The target was a pyridoxamine 5'-phosphate oxidase N-terminal domain-containing protein from Methanocorpusculaceae.

Target sequence: MALLTAELKEQIAKVGVCHLVTASKNGVPNAAPMGAIWVMDNDTIWIANNFMNKTMANIKENPKVSLLVWSRDIGNCFQMKGTAAVESGTADHKKMKELLDAKKPGLPGKELVKITVKEIFTCIPGPDAGKKL

Starting nanobody (VHH), numbered sequentially along the chain: EVQLVESGGGQVETGGSLRLSCQASGSLSSFNAMAWFRQRPGKEREFVATIRIRSDSTTYGSSVKGRFTISRDNAKSTVYLQMNSLKPEDTAVYYCYADIGSLHSWGQGTQVTVSS

Computed backbone of the complex, before any changes:
Amino acid sequence: MALLTAELKEQIAKVGVCHLVTASKNGVPNAAPMGAIWVMDNDTIWIANNFMNKTMANIKENPKVSLLVWSRDIGNCFQMKGTAAVESGTADHKKMKELLDAKKPGLPGKELVKITVKEIFTCIPGPDAGKKL
Amino acid sequence: EVQLVESGGGQVETGGSLRLSCQASGSLSSFNAMAWFRQRPGKEREFVATIRIRSDSTTYGSSVKGRFTISRDNAKSTVYLQMNSLKPEDTAVYYCYADIGSLHSWGQGTQVTVSS
Repeated sequence: MALLTAELKEQIAKVGVCHLVTASKNGVPNAAPMGAIWVMDNDTIWIANNFMNKTMANIKENPKVSLLVWSRDIGNCFQMKGTAAVESGTADHKKMKELLDAKKPGLPGKELVKITVKEIFTCIPGPDAGKKL
Repeated sequence: EVQLVESGGGQVETGGSLRLSCQASGSLSSFNAMAWFRQRPGKEREFVATIRIRSDSTTYGSSVKGRFTISRDNAKSTVYLQMNSLKPEDTAVYYCYADIGSLHSWGQGTQVTVSS
């Protein structure tokens, strides 16, 4: 069964901006909004490093990440937990720059942040709050 | 899932014009942007033009600026690429692309051949 169902993918698209949560090696958290984001398949999300600072520093020393999806418009809240890998100069990085040019030309696309989603949890208040999907 | 169907490709002489069309299977109002890319023989695929749906803002690749115009018709869920003053180096497969937030879709491509 696919982790990212068609419904979840459409909700991610509708939200537009997701919040990427990272932490340093010592556990100091950081959260930043990500608008240059793509769902590539059933467990893979790409994010462009246009202007990352603390986020990139965290990923380089701690690959564990969480991506929060929430808005009033989707009527849902969930978080995706997984690991991030950074790519520069690879075929996938070049493909991401194509996607970035179509989304908004002129952005640097310095690196590709490739997230492998491992687990998804609901954040909707109620009896199932925090339940693994 | 959004499907994109290109049409309007063909053969044309240098200096000629063609208009490509790309019809989407859904309303354009939900899209962030629609774009055209092309792949010339032996080259990597390259950006040609984009139109941002909400702002109606357009941007062009340097090799086509001033000669190509991207536009849209929301009622027909269609995006156009008007190509004027065509050159042999414009010969390529032209691909329609839709940016739908974090999702995206590519068309199958349409061949444009500019003869000298």

All structures here were computed rather than measured, so every effect on binding is a prediction.

## Round 1: position 100

With I100→R in CDR3, the binder was predicted to outperform the starting design. The isoleucine had only grazed target A13, whereas the arginine formed a salt bridge with target E10. A long, positive side chain probably put an underused position to work by reaching this helix's acidic group. The variant became the reference, the best design so far and the basis for subsequent substitutions.

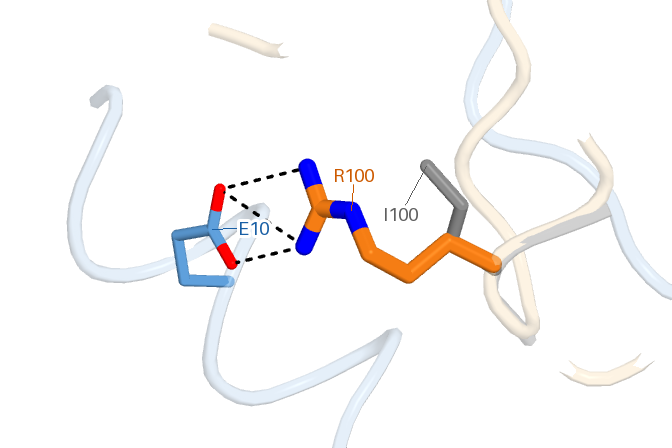
I100→R beside target E10, with the old side chain in gray, the new one in orange and target residues in blue. In every panel, a dashed line is a polar contact in that particular model; some don't hold up in repeat predictions, and the text doesn't count them.

## Round 2: position 101

Upon G101→W in CDR3, the complex was predicted to form far less readily. The glycine had hydrogen-bonded through its backbone to target K103, and the variant could not be placed reliably on the target. Glycine takes little room and permits unusual backbone angles, so tryptophan may have crowded the interface or reshaped the loop. The reference was unchanged.

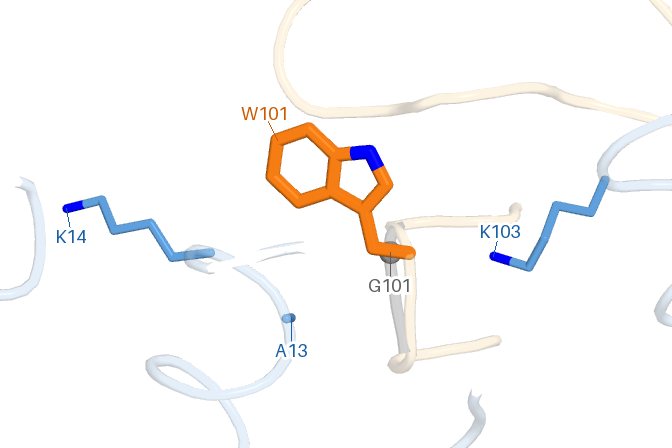
G101→W laid onto the reference pose, with target A13, K14 and K103.

## Round 3: positions 102 and 103

Compared with the reference, the binder carrying S102→N + L103→M in CDR3 showed a large loss of predicted affinity. The serine had hydrogen-bonded to the backbone of target A13, packed against I37 and W38, and paired backbone to backbone with V39. The leucine had rested on target K9, E10 and A13. No dependable binding mode emerged, and the loss could not be assigned to either substitution. Both were dropped.

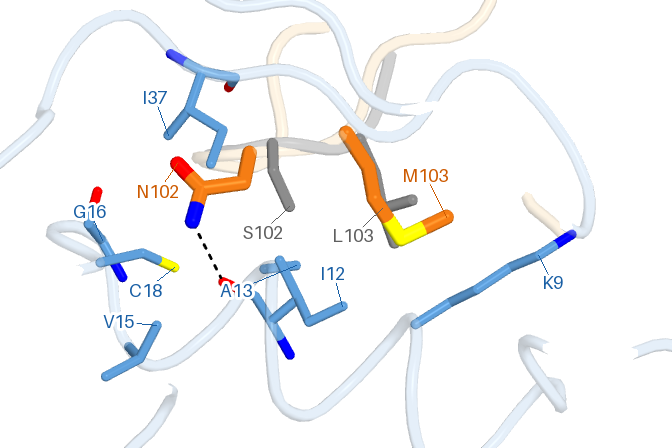
S102→N + L103→M, with target residues including K9, I12, A13 and I37.

## Round 4: position 102

S102→R on its own was predicted to be strongly destabilizing for binding. The serine had linked the target's helix at A13 to its strand at I37 to V39, while the arginine variant had no well-defined placement. A plausible cause was the cost of burying a charge among these largely nonpolar side chains. The reference kept its serine.

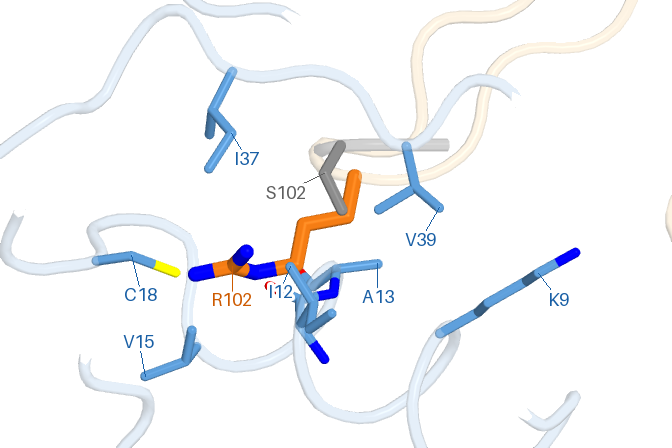
S102→R laid onto the reference pose, with target residues including I12, A13, I37 and V39.

## Round 5: position 59

With T59→Y in CDR2, the binder was predicted to outperform the reference by a wide margin. Threonine had touched only target P105, whereas tyrosine packed against both D101 and P105. Aromatic rings sit well against proline, and the larger side chain probably covered this surface more fully. The binder's framework also gained contacts: F37 met target L99, and F47 packed on target A102 and made a backbone hydrogen bond to E98. This variant became the reference.

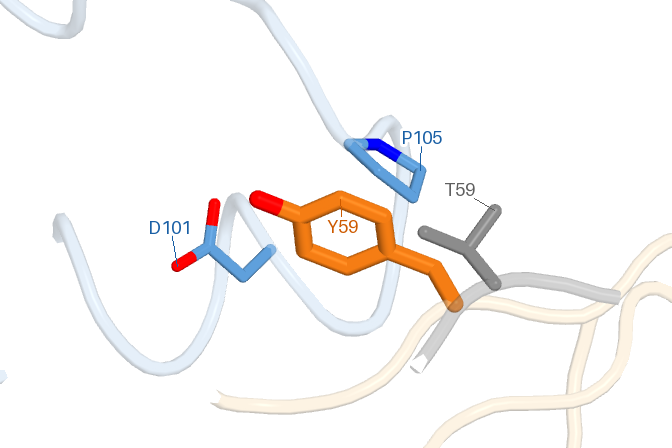
T59→Y beside target D101 and P105.

## Round 6: position 35

Upon A35→P in CDR1, the modeled complex formed much less readily. The alanine had made only glancing contact with target A102, and the proline variant found no convincing pose. So light a contact hardly explained the loss. More likely, proline's rigid ring and missing amide hydrogen disturbed the strand supporting the binding face. The substitution was discarded.

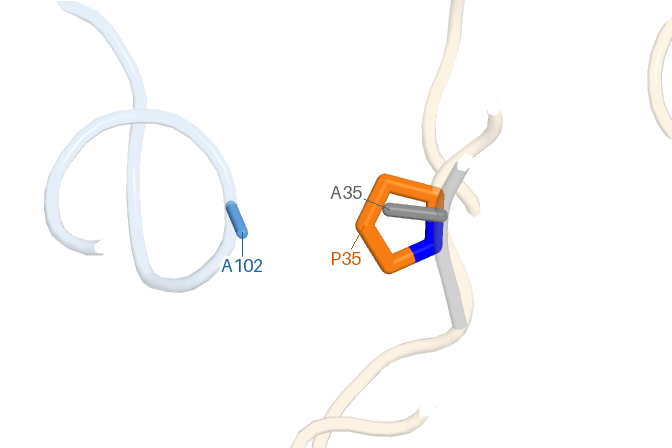
A35→P near target A102.

## Round 7: positions 33 and 99

Relative to the reference, the binder carrying A33→E + D99→E showed a steep drop in predicted affinity. A33 in CDR1 had just brushed target A102, while D99 in CDR3 had packed against target K103 and formed a salt bridge with it. The variant's position on the target was uncertain. Glutamate preserved the charge at 99, but its extra length may have misplaced the carboxylate, or the new charge at 33 may have fitted poorly. The two effects could not be separated, and neither substitution was kept.

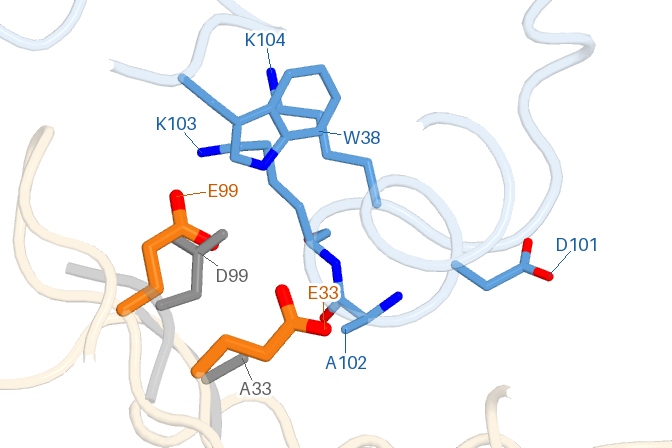
A33→E + D99→E laid onto the reference pose, with target residues including A102, K103 and K104.

## Round 8: position 103

L103→G in CDR3 was computed to destabilize binding severely. The binder's leucine had packed against target K9, E10, A13 and V39, and without it no reliable arrangement of the complex was found. Glycine offered no side chain to cover this patch and may also have loosened the loop. Leucine stayed in the reference.

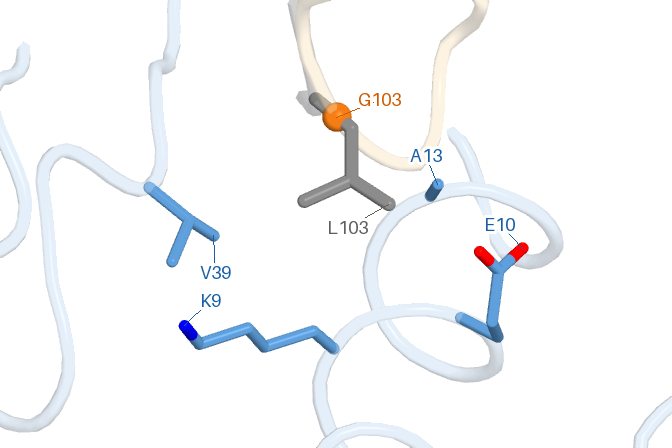
L103→G laid onto the reference pose, with target K9, E10, A13 and V39.

## Round 9: positions 102 and 104

With S102→V + H104→Y in CDR3, the binder was predicted to fall far short of the reference. The serine had hydrogen-bonded to the backbones of target A13 and V39 and touched I37, while the histidine had lain against target M40 and L99. The variant gave no trustworthy pose. Valine removed a hydroxyl and added branching near the backbone, and tyrosine added bulk with a polar tip, so either could have been responsible. Both were set aside.

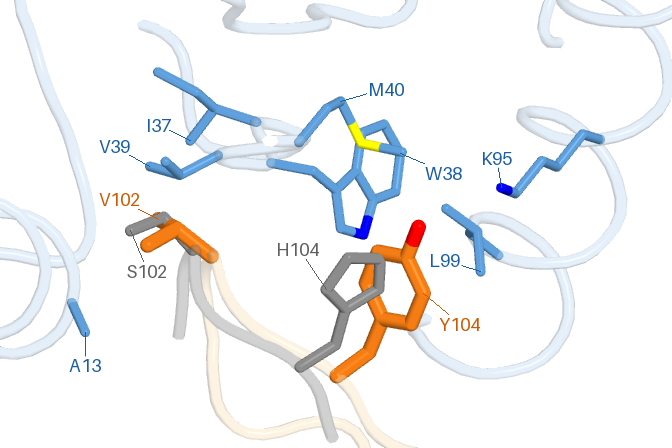
S102→V + H104→Y, with target residues including A13, I37, V39, M40 and L99.

## Round 10: positions 52 and 104

Upon R52→Q + H104→F, the complex was predicted to form more readily. In CDR2, glutamine kept the hydrogen bond that arginine had made to the backbone of target K103. It also removed a positive charge that, in the starting model, had sat close to target K104. In CDR3, phenylalanine retained histidine's contacts with target M40 and L99 and added W38, a nonpolar group of residues well suited to a hydrophobic ring.

Elsewhere, binder A35 packed on target A102, R45 formed a salt bridge with target E98, and F47 met target P105, while the framework contacts gained in round 5 disappeared. Better packing and reduced repulsion were both plausible, but neither substitution was tested alone. Both entered the reference.

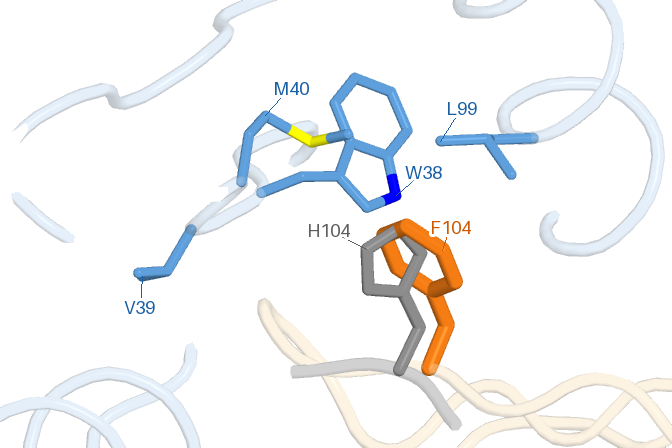
H104→F, with target W38, V39, M40 and L99.

## Round 11: position 102

Against the new reference, the binder carrying S102→W showed essentially no change in predicted affinity. Tryptophan kept the backbone pairing with target V39, hydrogen-bonded to the backbone of V15 instead of A13, and packed among I12, C18, I37, V39 and V69. This pocket could apparently take a large, mostly nonpolar group, so size alone was unlikely to explain the earlier losses involving this position.

The framework contacts from round 5 returned, but binder R45 lost its salt bridge, F47 left target P105, and Q52 lost its hydrogen bond. These changes may have offset the deeper packing. Serine was retained.

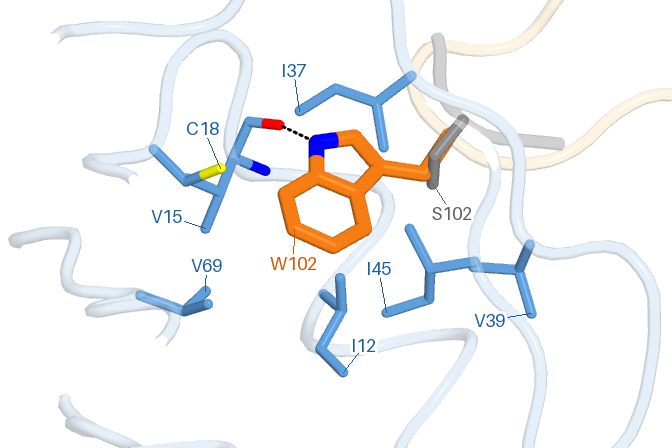
S102→W among target I12, V15, C18, I37, V39, I45 and V69.

## Round 12: position 33

A33→V in CDR1 was predicted to be highly destabilizing for binding. Valine packed against target A102, which alanine had scarcely reached. Binder F47 shifted from target P105 to A102 and T50 picked up P105, but A35 lost target A102 and Y59 lost target K104. The branched side chain may have nudged the binder out of its preferred seating, although the contacts did not clearly account for so large a loss. The reference kept alanine.

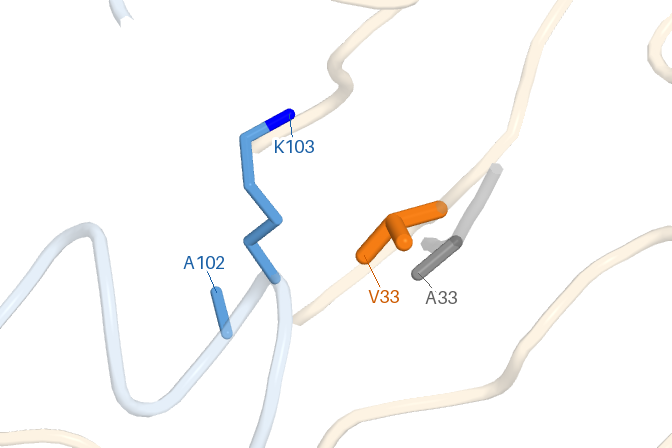
A33→V beside target A102 and K103.

## Round 13: position 59

With Y59→T restoring the original CDR2 residue, the binder was predicted to underperform the reference badly. Tyrosine had by now been packing against target K104 and P105, and threonine reached only P105. Binder T50 gained a contact with that proline, while framework W106 lost its contact with target E98. Together with round 5, this supported the value of the broad ring in two different backgrounds, and tyrosine stayed.

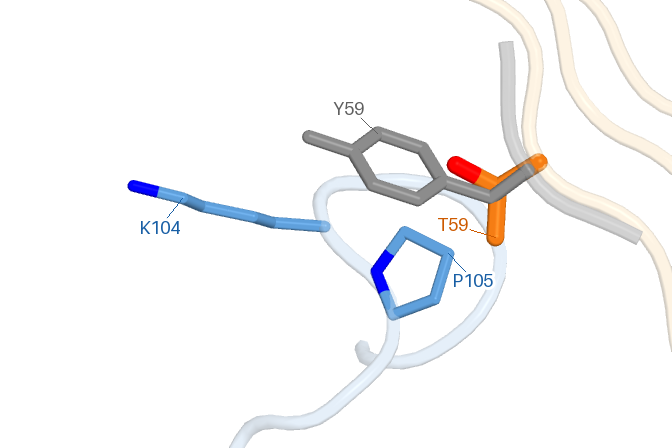
Y59→T beside target K104 and P105.

## Round 14: position 99

Upon D99→Q in CDR3, the complex was expected to form far less readily. The aspartate's packing and salt bridge with target K103 gave way to marginal contacts with target I37, W38 and L99. Binder G101 also lost its hydrogen bond to target K103, and S102 lost its bond to target A13, while Q52 gained one to the backbone of target A102. The aspartate therefore seemed to help organize the loop's contacts as well as pair a charge. It remained in the reference.

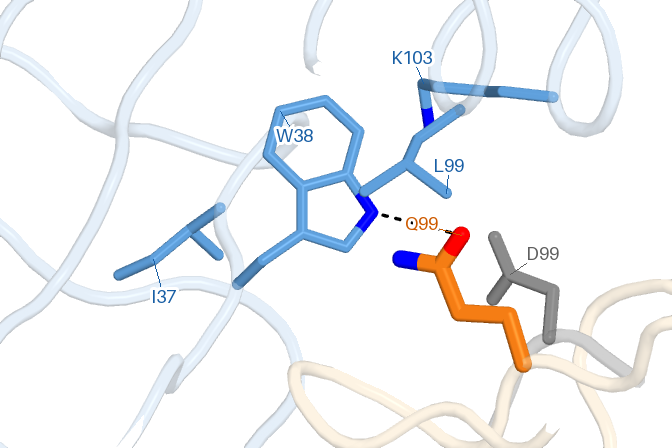
D99→Q, with target I37, W38, L99 and K103.

## Round 15: position 99

In comparison with the reference, the binder carrying D99→P showed a large predicted loss of affinity. No credible pose was obtained. Like glutamine, proline could not replace the salt bridge to target K103, and it may additionally have constrained the CDR3 backbone. The substitution was not kept.

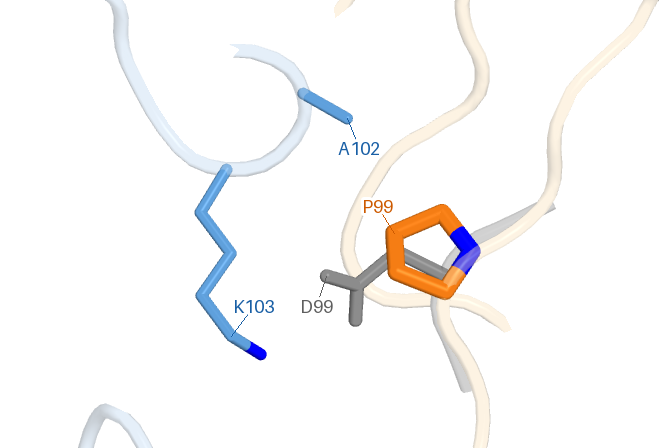
D99→P laid onto the reference pose, with target A102 and K103.

## The final design

The best design came from round 10 and carried R52→Q + T59→Y + I100→R + H104→F. It was predicted to bind far better than the starting nanobody, with moderate confidence in the modeled interface.

Final sequence: EVQLVESGGGQVETGGSLRLSCQASGSLSSFNAMAWFRQRPGKEREFVATIQIRSDSTYYGSSVKGRFTISRDNAKSTVYLQMNSLKPEDTAVYYCYADRGSLFSWGQGTQVTVSS

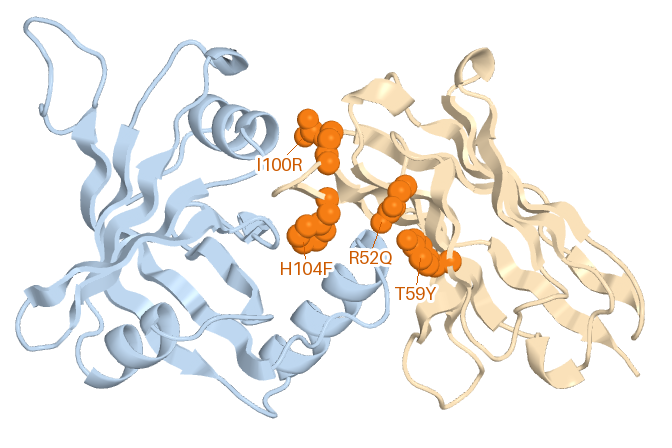
The whole final complex, with the target in pale blue, the binder in pale orange and side chains that differ from the start as orange spheres.

## What the target wanted

The predictions favored a CDR3 with complementary charges: aspartate at binder position 99 for target K103, and arginine at 100 for target E10. They also favored keeping glycine at 101 and leucine at 103, the latter covering the target's helix around K9 and A13. At 102, serine and tryptophan performed alike, both hydrogen-bonding to the target's backbone. Phenylalanine at 104, against target W38, M40 and L99, was favored jointly with a neutral glutamine at 52.

Outside CDR3, the clearest predicted preference was for tyrosine at 59, against target K104 and P105. Binder F37, F47, T50 and Y97 covered the target's surface from E98 to P105, and E44 and R45 paired with target K94 and E98, though none of these positions was varied.

The predictions argued against valine at binder position 33, proline at 35, loss of the acid at 99, tryptophan at 101, arginine at 102 and glycine at 103. Added contact was not enough by itself: it brought no predicted gain at 102 and accompanied a large loss at 33, where alanine remained the favored residue.